The target was a winged helix DNA-binding domain-containing protein from Bacillaceae.

Target sequence: MTDKPLNKLNDLIHGKARLGIMSLLMTYGEGDFSFLKDQLGLSDGNLGAHIRKLEEAGYLDVTKLFQNRKPRTLCRLTNEGKDAYADYLATLEEMLYGKERDNHGDKN

Starting binder sequence: ESIKEIAAEFLEVLKSGDEEKIKKAVDSLVSAVMETDDDDEDTEVLILLLPLAVRYLLRFSQQ

All structures and binding outcomes described here were computed, and none was measured in the laboratory.

## Step 1: V26M, V30L and P51Q

Together, V26M, V30L and P51Q were predicted to reduce affinity sharply compared with the parent sequence, here the starting binder. On the binder's second helix, Val26 had touched target Thr27, and Val30 had met target Leu24 and Leu40. On its third helix, Pro51 had rested against target Tyr85, Leu89 and Leu92. The variant could not be placed reliably. Crowding, or a polar amide among greasy neighbours, may have been responsible, but no swap was isolated.

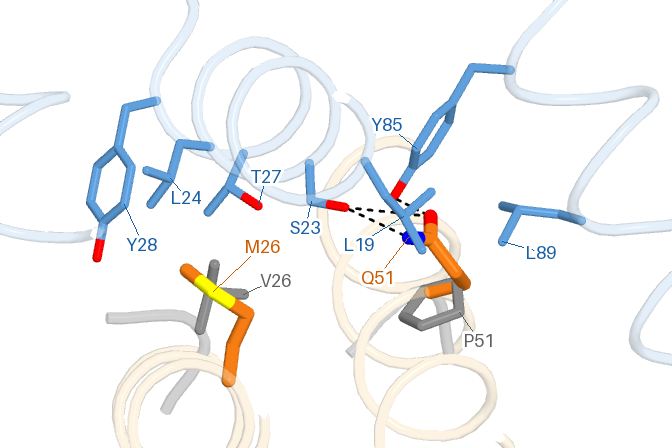
P51Q and V26M near target Thr27, Tyr85 and Leu89, with old side chains gray, new ones orange and target residues blue. The close-ups each come from a single predicted structure, whose polar contacts are dashed; the text counts only contacts that most of the models share.

## Step 2: K23N, S31N and P51A

Relative to the parent sequence, K23N, S31N and P51A seemed to disfavor complex formation in the model. Binder Lys23 had leaned on target Thr27, while Ser31 only grazed target Gln39. Again no dependable pose emerged. Both variants lacking Pro51 had fared poorly, suggesting that its compact ring suited the hydrophobic patch, although each carried other swaps.

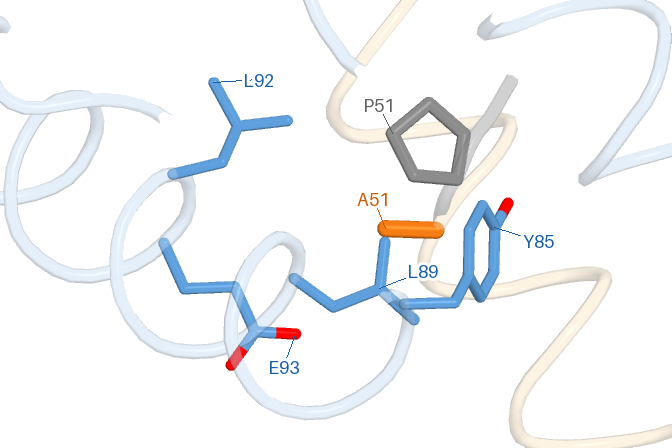
P51A beside target Tyr85, Leu89, Leu92 and Glu93.

## Step 3: D27V and E35N

The predicted effect of D27V and E35N on target engagement was negligible, so the parent sequence stayed. Binder Asp27 had hydrogen-bonded to target Tyr28. Valine gave up that bond but still touched the tyrosine, so nonpolar contact apparently sufficed. Binder position 35 had no lasting partner before or after.

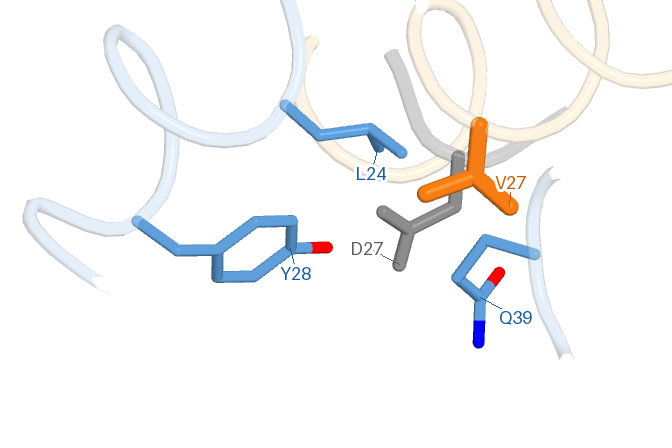
D27V among target Leu24, Tyr28 and Gln39.

## Step 4: D27V and D37P

According to the prediction, the variant with D27V and D37P bound about as well as the parent sequence and did not replace it. Binder Val27 again lay against target Tyr28. In the loop between the binder's second and third helices, Asp37 had made no steady contact and proline merely brushed target Lys16, so little was lost or added.

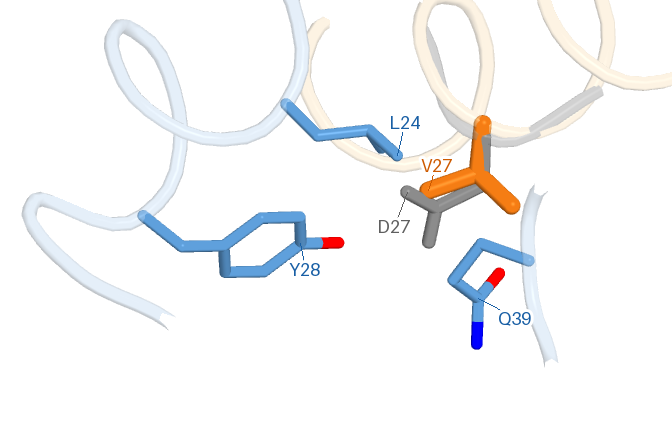
D27V with target Tyr28 and nearby Leu24 and Gln39.

## Step 5: E12R

For the E12R variant, computed binding was essentially that of the parent sequence, and the swap was dropped. Position 12, on the binder's first helix, had no stable target contact with either side chain, which probably explained why reversing its charge mattered so little.

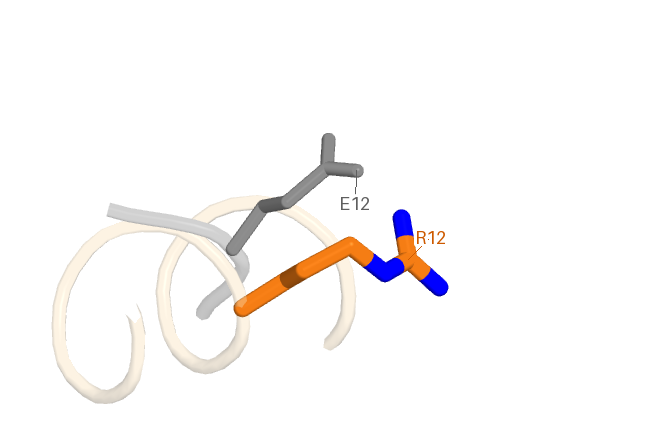
E12R on the binder, with no target residue near enough to be drawn.

## Step 6: L57H

L57H was predicted to preserve the affinity of the parent sequence and was not adopted. Leu57, late in the binder's third helix, had touched target Thr27. Histidine kept that contact and added a hydrogen bond to the threonine's backbone. A new bond need not bring a net gain, since both partners must give up bonds to water.

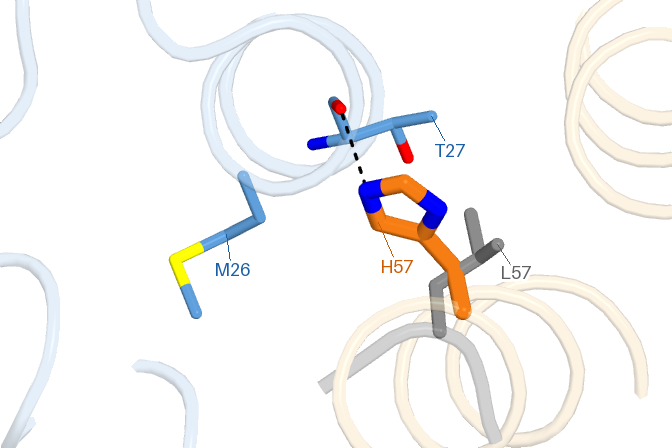
L57H next to target Met26 and Thr27.

## Step 7: V54T

Relative to the parent sequence, V54T appeared to disfavor the modelled complex. Val54, on the binder's third helix, had nestled among target Ser23, Met26 and Tyr85, and the variant had no trustworthy pose. Threonine is nearly the same shape as valine but replaces a methyl with a hydroxyl, so this lone swap suggested that the site needed a nonpolar group.

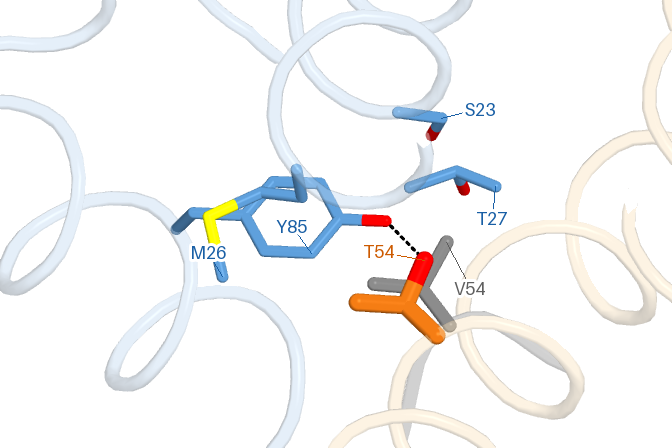
V54T among target Ser23, Met26, Thr27 and Tyr85.

## Step 8: L50E

With L50E, predicted target engagement was comparable to that of the parent sequence, which was retained. Leu50, on the binder's third helix, had contacted target Leu19 and Ser23. Glutamate reached both and also hydrogen-bonded to Ser23. Its methylene groups plausibly stood in for leucine, while the serine offered its charged tip a partner.

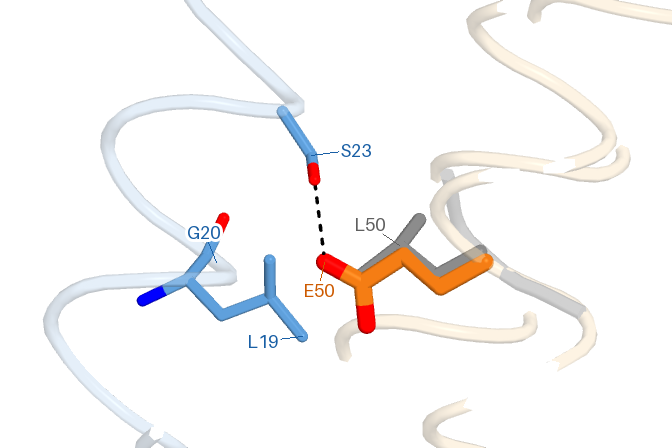
L50E facing target Leu19, Gly20 and Ser23.

## Step 9: V30W and L50F

The prediction had the variant with V30W and L50F binding far worse than the parent sequence. Both swaps put large rings where smaller aliphatic side chains had met the target, position 30 at Leu24 and Leu40 and position 50 at Leu19 and Ser23. No reliable arrangement was found, possibly because the rings kept the helices apart.

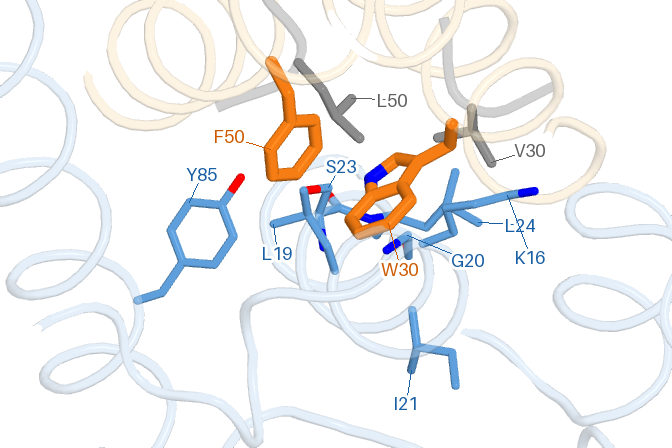
V30W and L50F laid onto the parent's pose, near target Leu19, Gly20, Ser23 and Leu24.

## Step 10: S31A, D38N and L50F

For the variant with S31A, D38N and L50F, the modelled interface bound worse than that of the parent sequence, and its pose was uncertain. Binder Ser31 had little contact to lose, but neutral asparagine could not reproduce the salt bridge from binder Asp38 to target Lys16. Phenylalanine may also have been too bulky where leucine and flexible glutamate had fitted. These explanations could not be separated.

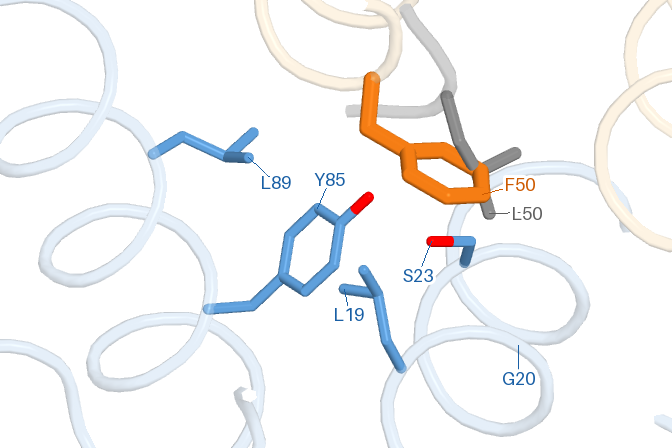
L50F near target Leu19, Ser23, Tyr85 and Leu89.

## Step 11: V26N, V30H and R55W

V26N, V30H and R55W were predicted to weaken affinity greatly compared with the parent sequence. Both binder valines became polar, and tryptophan displaced Arg55, which had touched target Leu89 and formed a salt bridge with Glu93. The variant's position on the target was unresolved. Every larger residue tried at binder position 30 had now accompanied a steep decline, hinting at limited room, though none was tested alone.

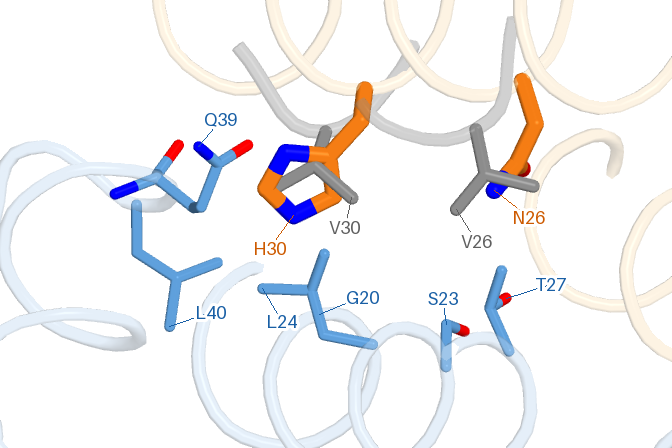
V30H and V26N near target Gly20, Leu24, Thr27 and Leu40.

## Step 12: I47K and R55K

In the model, I47K and R55K seemed to favor complex formation relative to the parent sequence, and this variant became the new parent. Ile47, on the binder's third helix, had touched only target Leu19. Lysine kept that contact and extended to target His14, hydrogen-bonding to its side chain and backbone. A long hydrocarbon stem with a polar tip plausibly suited this mixed surface.

Binder Lys55 maintained arginine's contacts with target Leu89 and Glu93, while target Lys16 lost its salt bridge to binder Asp38 and its hydrogen bond to the Val33 backbone. The new contacts pointed to I47K, but the swaps were not tested separately.

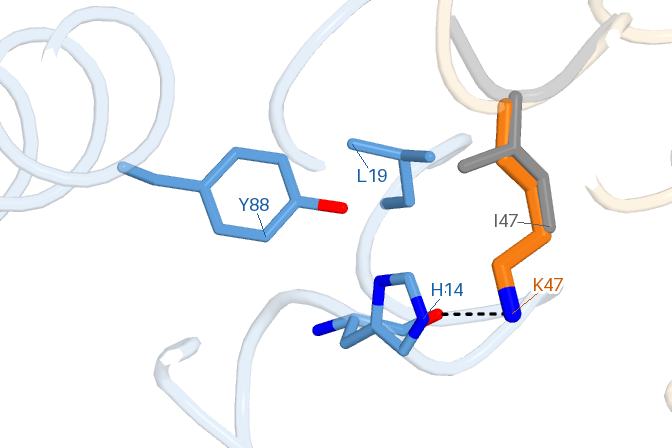
I47K beside target His14, Leu19 and Tyr88.

## Step 13: I22L, E44L and L57H

With I22L, E44L and L57H, predicted target engagement improved over the parent sequence, and all three were carried forward. Glu44, early in the binder's third helix, had scarcely reached target His14, whereas leucine settled against target Leu92, extending the hydrophobic contact. Binder position 22 stayed off the interface, His57 again bonded to the backbone of target Thr27, and Lys55 lost its salt bridge to target Glu93. Since L57H alone had been neutral earlier, E44L was a plausible but unproven source of the gain.

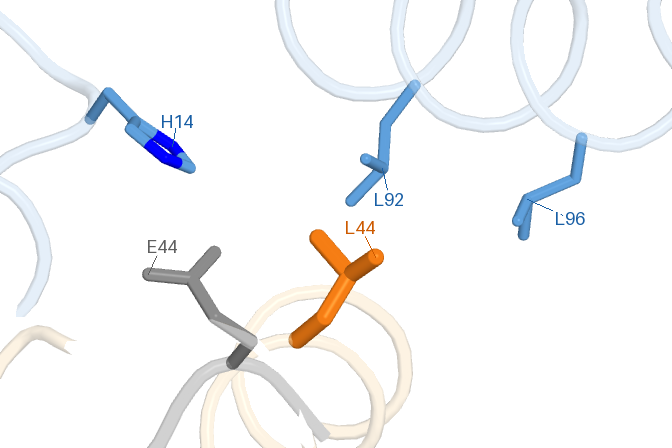
E44L with target His14, Leu92 and Leu96.

## Step 14: V45R

According to the prediction, the V45R variant bound better than the parent sequence, and it took over as parent. Val45, on the binder's third helix, had no steady partner, but the much longer arginine hydrogen-bonded to target Tyr97. Binder Asp39 also gained a hydrogen bond to target His14, and Leu44 reached target Leu96. The gain belonged to this swap, though it may have come partly through those neighbouring adjustments.

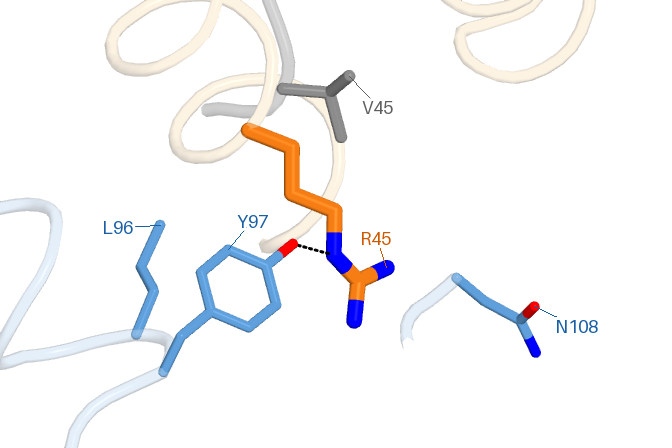
V45R near target Leu96, Tyr97 and Asn108.

## Step 15: M34R and E35N

For the variant with M34R and E35N, computed binding was far worse than for the parent sequence. Met34, at the end of the binder's second helix, had fitted among target Lys16, Ala17, Leu40 and Leu42. Arginine kept the backbone hydrogen bond to Lys16, still touched Leu40 and bonded to its backbone, but lost the rest of the packing. Binder position 35 remained out of contact, and E35N had been tolerated in step 3, so the likelier cause was a charge placed in a largely hydrophobic pocket.

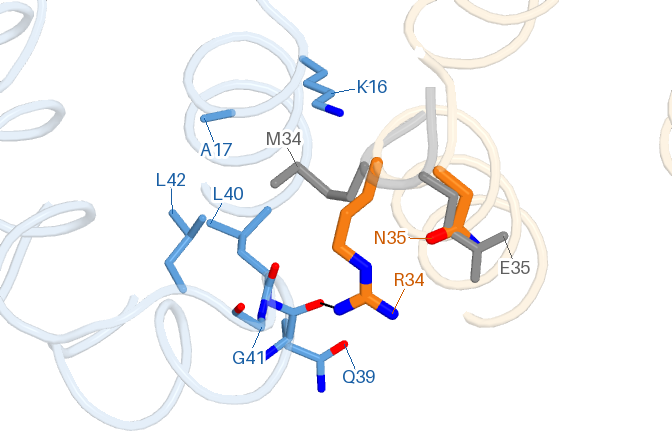
M34R and E35N near target Lys16, Ala17, Leu40 and Leu42.

## Step 16: E12R, M34R and D37P

E12R, M34R and D37P were predicted to cut affinity severely compared with the parent sequence, and no credible pose remained. E12R alone had been neutral, while M34R again removed the methionine from its pocket. Binder Asp37 by now formed a salt bridge with target Lys16, which proline could not make, so both losses may have contributed.

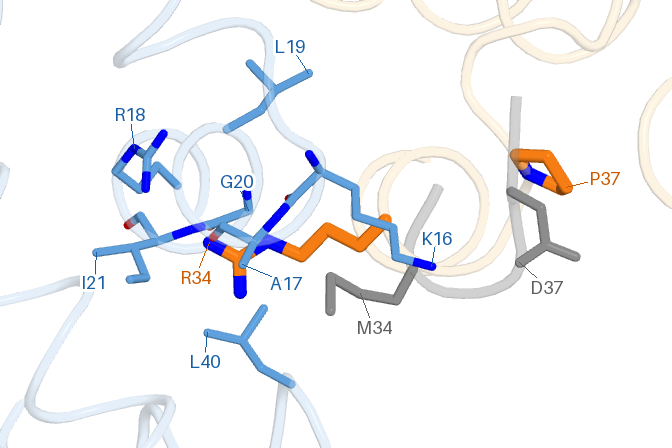
M34R and D37P laid onto the parent's pose, near target Lys16, Ala17, Arg18 and Leu40.

## Step 17: K15R, D27V and D37P

Relative to the parent sequence, K15R, D27V and D37P seemed to disfavor the predicted complex and were discarded. Binder position 15 stayed away from the target, Val27 traded the hydrogen bond to target Tyr28 for nonpolar contact, and Lys55 slipped off target Leu89. D27V and D37P had been harmless together in step 4, but proline now removed a salt bridge to target Lys16. The cost of a swap apparently depended on its background, although K15R could not be ruled out.

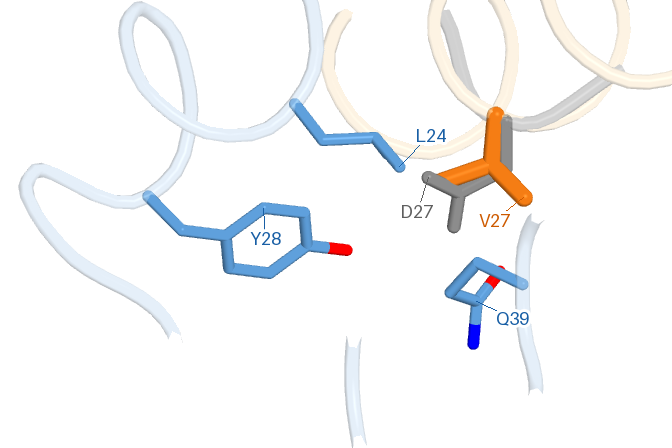
D27V alongside target Leu24, Tyr28 and Gln39.

## What the predictions favored

The best design came from step 14 and carried I22L, E44L, V45R, I47K, R55K and L57H. It had a confidently modelled interface and was predicted to bind far better than the starting binder.

Final binder sequence: ESIKEIAAEFLEVLKSGDEEKLKKAVDSLVSAVMETDDDDEDTLRLKLLLPLAVKYHLRFSQQ

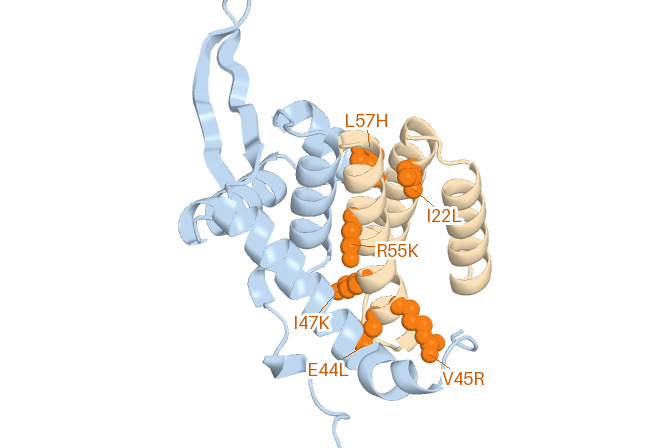
The final complex, with the target pale blue, the binder pale orange and side chains that differ from the start as orange spheres.

The predictions favored a nonpolar centre on the binder's second and third helices: Val30 against target Leu24, Met34 by target Ala17, Leu40 and Leu42, Pro51 against target Tyr85 and Leu89, and Val54 among target Ser23, Met26 and Tyr85. Binder Leu44 and Leu48 extended this surface toward target Leu96.

Around that centre, the favored designs had long side chains with polar tips, Lys47 for target His14 and Arg45 for target Tyr97, plus an acidic loop residue for target Lys16. Binder position 27 could take valine in the starting background, position 50 accepted glutamate, and position 57 took leucine or histidine.

The clearest things to avoid were a hydroxyl at binder position 54 and, very probably, arginine at 34. On evidence from combined swaps only, the predictions also argued against enlarging Val30, replacing Val26 or Pro51, putting phenylalanine at 50, or removing the loop's salt bridge to target Lys16.